# Tuning a nanobody against 5-hydroxyisourate hydrolase

The surface this binder covers on 5-hydroxyisourate hydrolase, from Actinomycetota, consists almost entirely of beta strands. It offers a small nonpolar patch, acidic and basic side chains, and backbone groups available for hydrogen bonding. The binder is a 121-residue nanobody (VHH).

Target sequence: MSLSTHVLDTTSGRPAQGVPVALDRLGPQGWEPVAEGMTDDDGRISGWHADRGRHRLRFEVPRSFFPEVSIVFDAPGEGHLHIPLLLSNFGYTTYRGS

Starting binder: QVQLVESGGGVVQPGRSLRLSCAASGFILRFFSMGWYRQAPGKQRELVASIRGIGGSTYYADSVKGRFTISRDNSKNTMYLQMNSLKPEDTAVYYCAKLQIGSGSTTVDVWGQGTQVTVSS

Backbone model:
């Protein structure tokens, strides 16, 4: 299935460009790398693949109160999966988008 | 412009140690997967060790496990390869590499110029 994310700074209302992101899949010997990259000018990564199974998205946001964010989720293996990260000064939100 | 500059190579006797350095410019080294490769005379270039950018997990080729250690220093934007118990078989040009992981495969984005390591009596 395809996977995308979007990193947005909700305090400023602006996308977070240049955020390092890694996607791993849980295998028999632990987390295995699937993809890594940086968010584009619109704060986005798209076109990654997530097979069925447990995955982890990790974000490095060094100037945030939350300098590392890790989101573990179960990929269904079909369709498209959008998992954004919305950052504010003292909180963050993630959810499964459409 | 992304640049990788290796240093620390030299001629050493068997059983001795060397520490290679890879100074990175044009990017934050910690955020990317990085690797050390080597090419011995008459052989193809091979991966020796790598380190994930996020999470920091490491990989070592079987021929160097327990003898070589990959590490990095974020404050200096530098990656290292500590090579202990060196053998004549470790003689090669060693290359620093910035890696790219996508679609479950790993490729090299940028190579350094290489540094020679020679292990002989």

All structures and binding effects described here are computed, and none is measured. Numbering runs sequentially along each chain and follows no antibody scheme. Each variant carries binder mutations made on the incumbent, the best design so far.

## Variant 1

The mutation is G to Y at position 104, in CDR3, where the glycine backbone hydrogen-bonds to the backbone of target V34. The binder is now predicted to bind less readily, so the starting design stays. No reliable bound arrangement emerges, leaving the cause unclear.

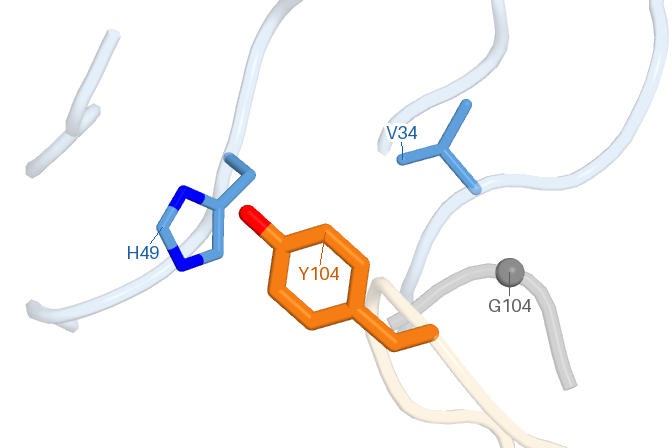
G to Y at position 104, laid onto the earlier design's pose, with the old residue gray, the new one orange, and target V34 and H49 blue. In every panel, a dashed line is a polar contact in that particular model; only those that persist from model to model count as bonds in the text.

## Variant 2

Consider I to V at position 54 with S to N at position 103. Binder I54, in CDR2, rests against target P20, V21, A22, R58 and E60, while binder S103 grazes target V34. Predicted affinity rises, and both mutations carry forward.

The valine keeps that packing except against target E60, and the asparagine forms a backbone hydrogen bond with target V34. Either mutation could account for the gain.

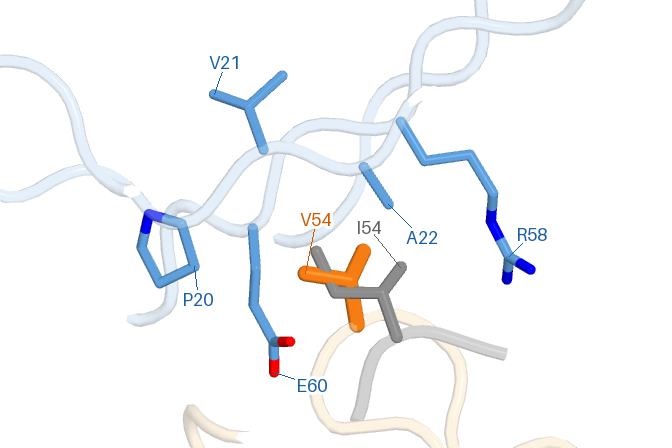
I to V at position 54, with target P20, V21, A22, R58 and E60.

## Variant 3

I to Y at position 101 accompanies G to Y at position 104. Binder I101, in CDR3, lies against target P33, A35 and E36 and pairs backbones with that glutamate, as binder G104 does with target V34. Predicted affinity is severely compromised, and the incumbent stays.

The binder cannot be placed with confidence. A ring may fit poorly at position 101, but its effect is not isolated.

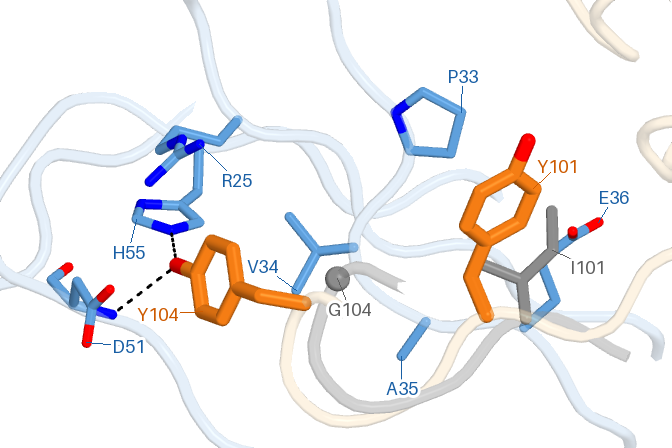
I to Y at position 101 and G to Y at position 104, with target R25, P33 through E36, D51 and H55.

## Variant 4

S to E at position 57 changes a CDR2 residue with no lasting target contact. The mutant is expected to bind more avidly than the incumbent, and replaces it.

Binder E57 forms a salt bridge with target R58. The longer, negative side chain probably helps by reaching a charge that serine leaves unused.

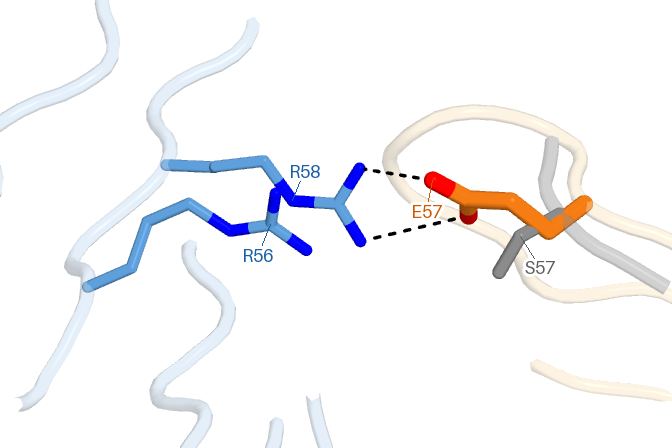
S to E at position 57, with target R56 and R58.

## Variant 5

The mutation is R to M at position 52, in CDR2. This arginine forms salt bridges with target D24 and E36 and leans on target P33, though it sits near the like-charged target R58. The binder is now predicted to bind far less readily, and the arginine stays.

No dependable complex results. Methionine is long but neutral, so losing the salt bridges plausibly outweighs any relief from repulsion.

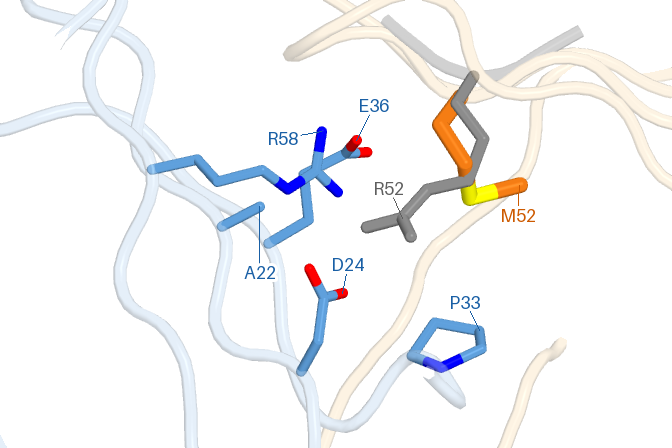
R to M at position 52, with target D24, P33, E36 and R58.

## Variant 6

Consider R to D at position 52, which reverses the charge paired with target D24 and E36. Computed affinity falls far below the incumbent's.

The binding geometry is uncertain. Aspartate could in principle complement target R58, but more likely it faces repulsion from the target's acids.

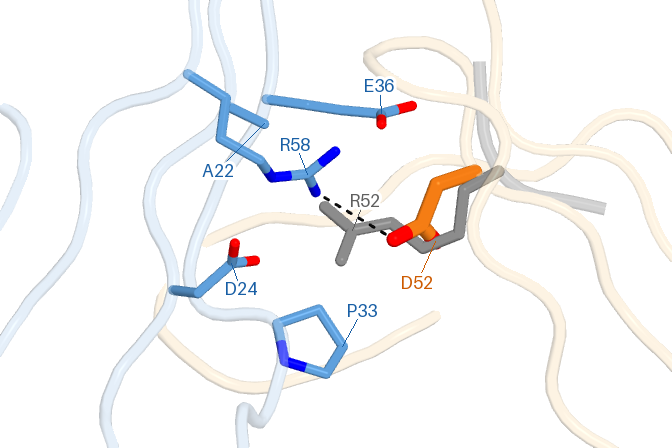
R to D at position 52, with target D24, P33, E36 and R58.

## Variant 7

In CDR1, F to I at position 31 comes with S to Y at position 33. The phenylalanine contacts target P20, and the serine hydrogen-bonds to target E36. Modelled affinity is greatly reduced, and neither mutation is kept.

Binder I31 sits against target P20 and M38, whereas binder Y33 only skims target E36. The lost hydrogen bond is a reasonable suspect, although the two effects cannot be separated.

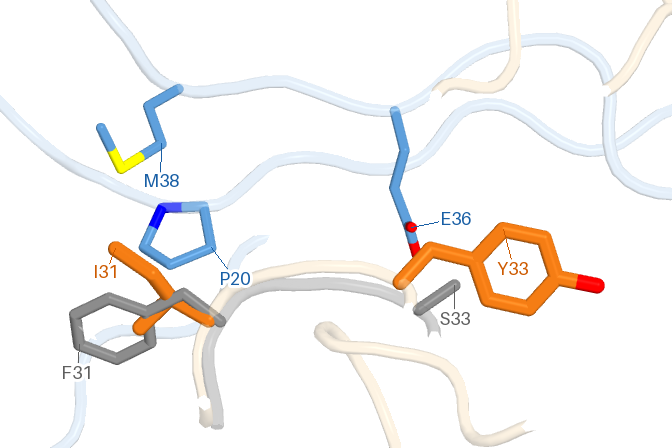
F to I at position 31 and S to Y at position 33, with target P20, E36 and M38.

## Variant 8

G to A at position 55 joins I to L at position 101. The glycine brushes target R58, E60 and E68, and the isoleucine lies along target P33, A35 and E36. The mutant is expected to bind far less avidly than the incumbent.

Its placement is unresolved. Even these modest changes might disturb a close fit, since alanine restricts the backbone and leucine moves the side chain's branch point.

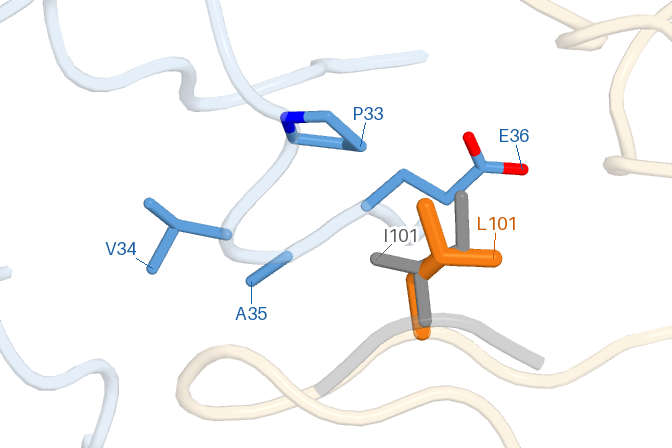
I to L at position 101, with target P33, V34, A35 and E36.

## Variant 9

V to F at position 54 is paired with G to L at position 104. The valine nestles against target P20, V21, A22 and R58, with a backbone hydrogen bond to that arginine, and the glycine bonds to target V34. The binder is now predicted to bind far less readily, so both mutations are dropped.

Both add bulk, but without a trustworthy complex the loss cannot be assigned.

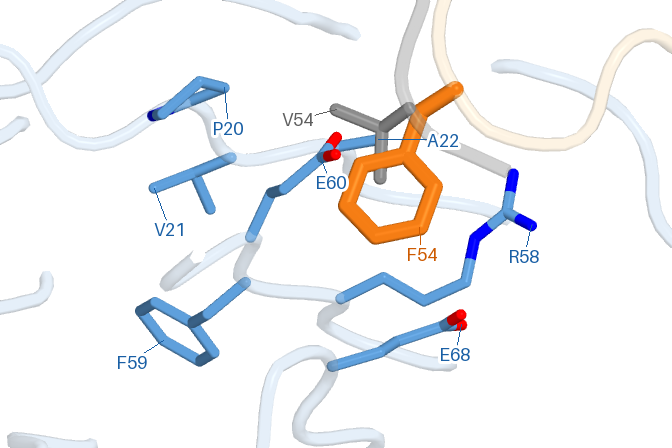
V to F at position 54, with target P20 through A22, R58 through E60, and E68.

## Variant 10

Consider V to F at position 54 alone, replacing the valine on target P20, V21, A22 and R58. Relative to the incumbent, predicted affinity is sharply lowered.

The phenylalanine retains target A22 and R58 but trades target P20 and V21 for F59, E60 and E68. The ring seems too large for the nonpolar patch and settles nearer acidic side chains.

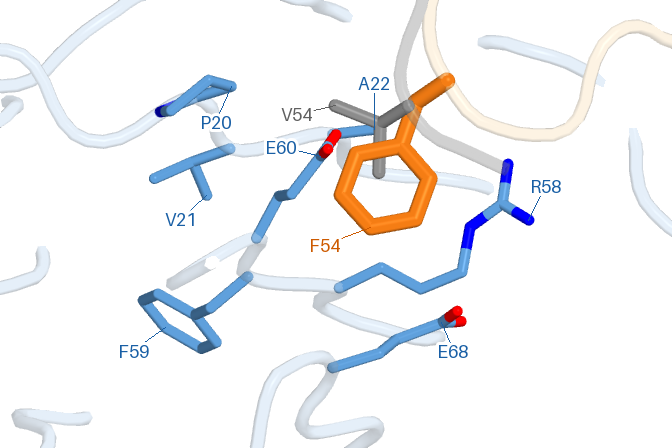
V to F at position 54, with target P20, V21, A22, R58, F59, E60 and E68.

## Variant 11

G to W at position 104 replaces the glycine that pairs backbones with target V34. Predicted affinity is heavily compromised, and the incumbent stands.

The tryptophan preserves that bond, contacts target R25, V34, A50 and D51, and hydrogen-bonds to the backbone of target H49. Elsewhere, binder S33 gains a backbone bond to target E36, while binder N103 loses its bond to target V34. Accommodating the ring may shift CDR3 at a cost the added contacts do not repay.

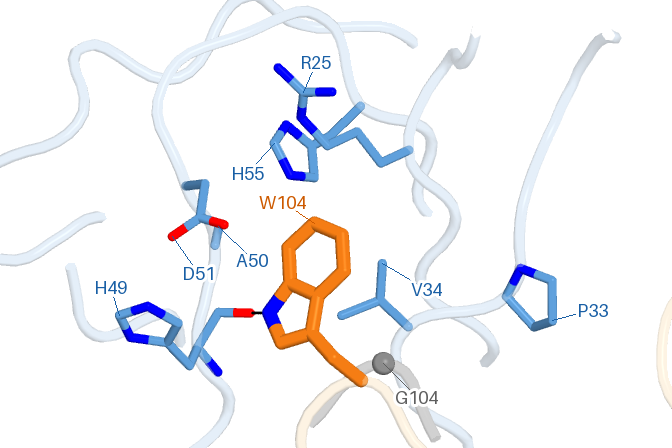
G to W at position 104, with target R25, V34, H49, A50 and D51.

## Variant 12

R to V at position 52 and G to R at position 53 move an arginine one place along CDR2. The original bridges target D24 and E36, and the glycine lightly touches target E36 and E60. The mutant is expected to bind far less avidly than the incumbent.

No convincing pose appears. The arginine's exact location probably matters, since preserving net charge is not enough.

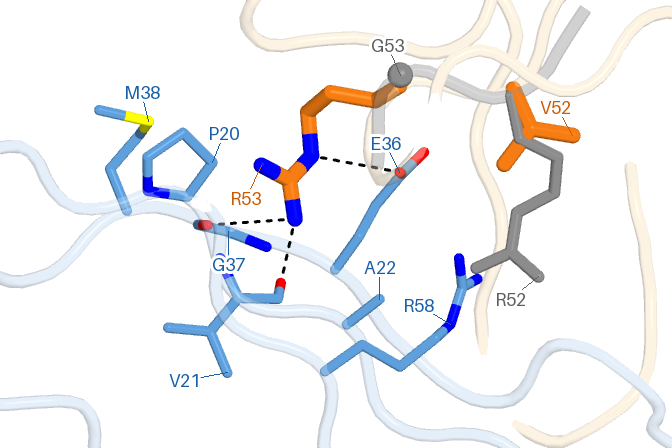
R to V at position 52 and G to R at position 53, with target P20 through A22, E36 through M38, and R58.

## Variant 13

G to K at position 55 comes with G to V at position 102. The first glycine grazes target R58, E60 and E68, and the second target V34 and A35. The binder is now predicted to bind far less readily, and neither mutation is kept.

The modelled complex is too uncertain to explain why.

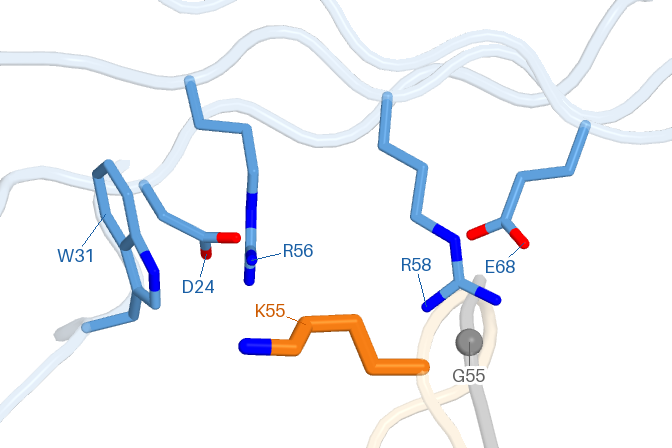
G to K at position 55, with target D24, W31, R56, R58 and E68.

## Variant 14

Consider G to L at position 102 with G to Y at position 104. Binder G102 skims target V34 and A35, and binder G104 pairs backbones with target V34. Predicted affinity is raised, making this the new incumbent.

The leucine only brushes target V34, A35 and W48. The tyrosine keeps the backbone bond, rests against target R25, V34 and D51, and hydrogen-bonds to target H55 and the backbone of target D51.

A ring bearing a hydroxyl appears to suit this partly polar site. Yet the same tyrosine features in the losses of variants 1 and 3, so any benefit probably depends on its neighbours, perhaps binder L102 and N103.

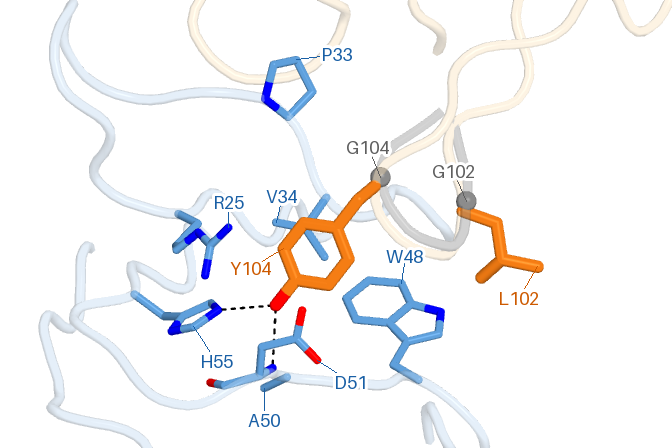
G to L at position 102 and G to Y at position 104, with target R25, V34, W48, D51 and H55.

## Variant 15

R to N at position 52 puts a neutral amide in place of the charge bridging target D24 and E36. Computed affinity is greatly diminished, and the incumbent remains.

The asparagine makes no persistent target contact, and binder E57 also loses its salt bridge with target R58. The arginine may therefore help position the rest of CDR2.

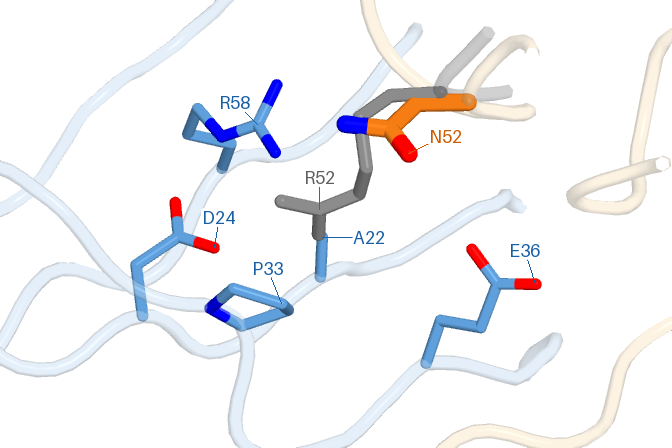
R to N at position 52, with target D24, P33, E36 and R58.

## Variant 16

R to H at position 30 alters a CDR1 residue that forms a salt bridge with target E60. The mutant is expected to bind about as well as the incumbent, which is retained.

The histidine scarcely reaches target E60. The bridge apparently contributes little, perhaps because water competes for its charges.

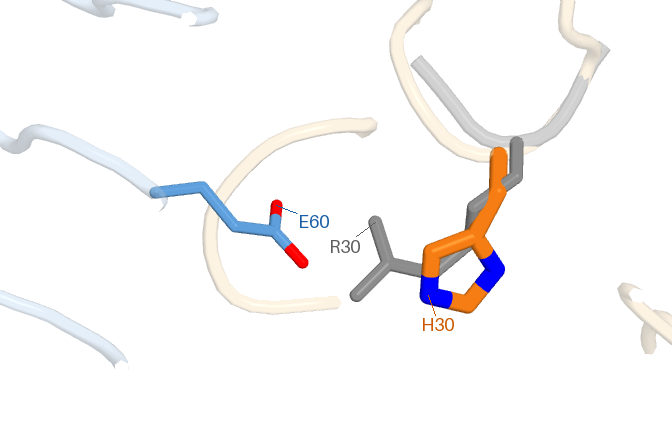
R to H at position 30, with target E60.

## Variant 17

V to F at position 54 is now made alongside binder L102 and Y104. Here the valine contacts target P20, A22 and R58, with a backbone bond to that arginine. The binder is predicted to bind less readily, and the valine stays.

The phenylalanine gives up target P20 and the backbone bond while reaching target F59, E60 and E68. Binder R52 gains packing against target E36, and binder N103 gains hydrogen bonds to target H49, but these seemingly fail to offset the poorer fit.

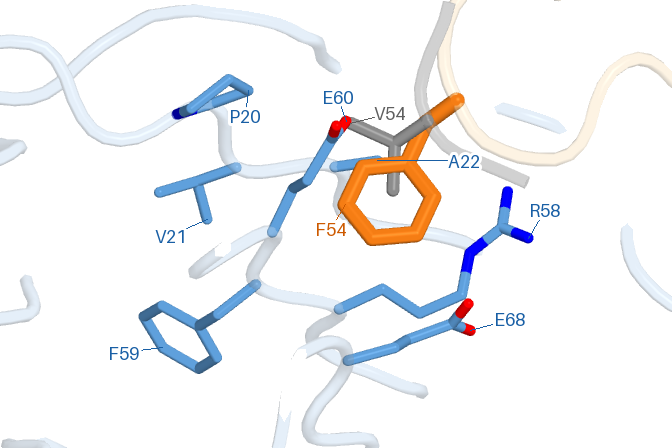
V to F at position 54, with target P20, A22, R58, F59, E60 and E68.

## What this target wants from a binder

The best design is variant 14, which has a confidently modelled interface and is predicted to bind far better than the start. It carries I to V at position 54, S to E at 57, G to L at 102, S to N at 103 and G to Y at 104.

Final binder: QVQLVESGGGVVQPGRSLRLSCAASGFILRFFSMGWYRQAPGKQRELVASIRGVGGETYYADSVKGRFTISRDNSKNTMYLQMNSLKPEDTAVYYCAKLQILNYSTTVDVWGQGTQVTVSS

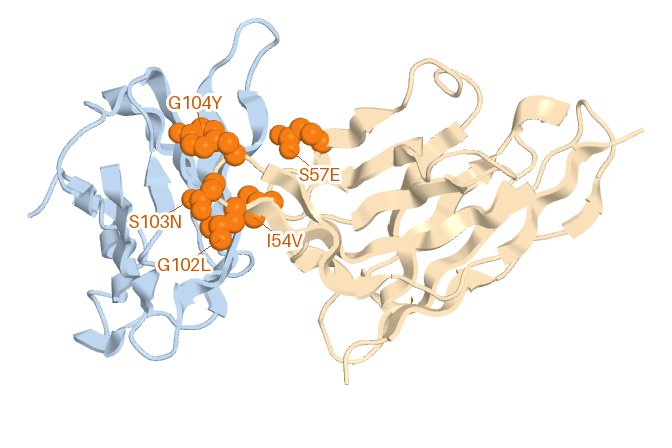
The final complex, with the target pale blue, the binder pale orange, and side chains that differ from the start as orange spheres.

In CDR2, the predictions favor arginine at position 52 facing target D24 and E36, a compact nonpolar residue at 54 over target P20 and A22, and glutamate at 57 opposite target R58.

In CDR3, they favor backbone pairing with target V34 and E36, with isoleucine at 101 packed along that strand. Tyrosine at 104 is favored in the company of binder L102 and N103, whose separate contributions are unknown.

In CDR1, the favored design keeps binder F31 and F32 on target P20 and M38, and a small hydrogen-bonding serine at 33 beside target E36. Position 30 tolerates histidine.

The predictions argue against replacing binder R52, placing phenylalanine at 54 or tryptophan at 104, and assuming that extra contacts make a better interface.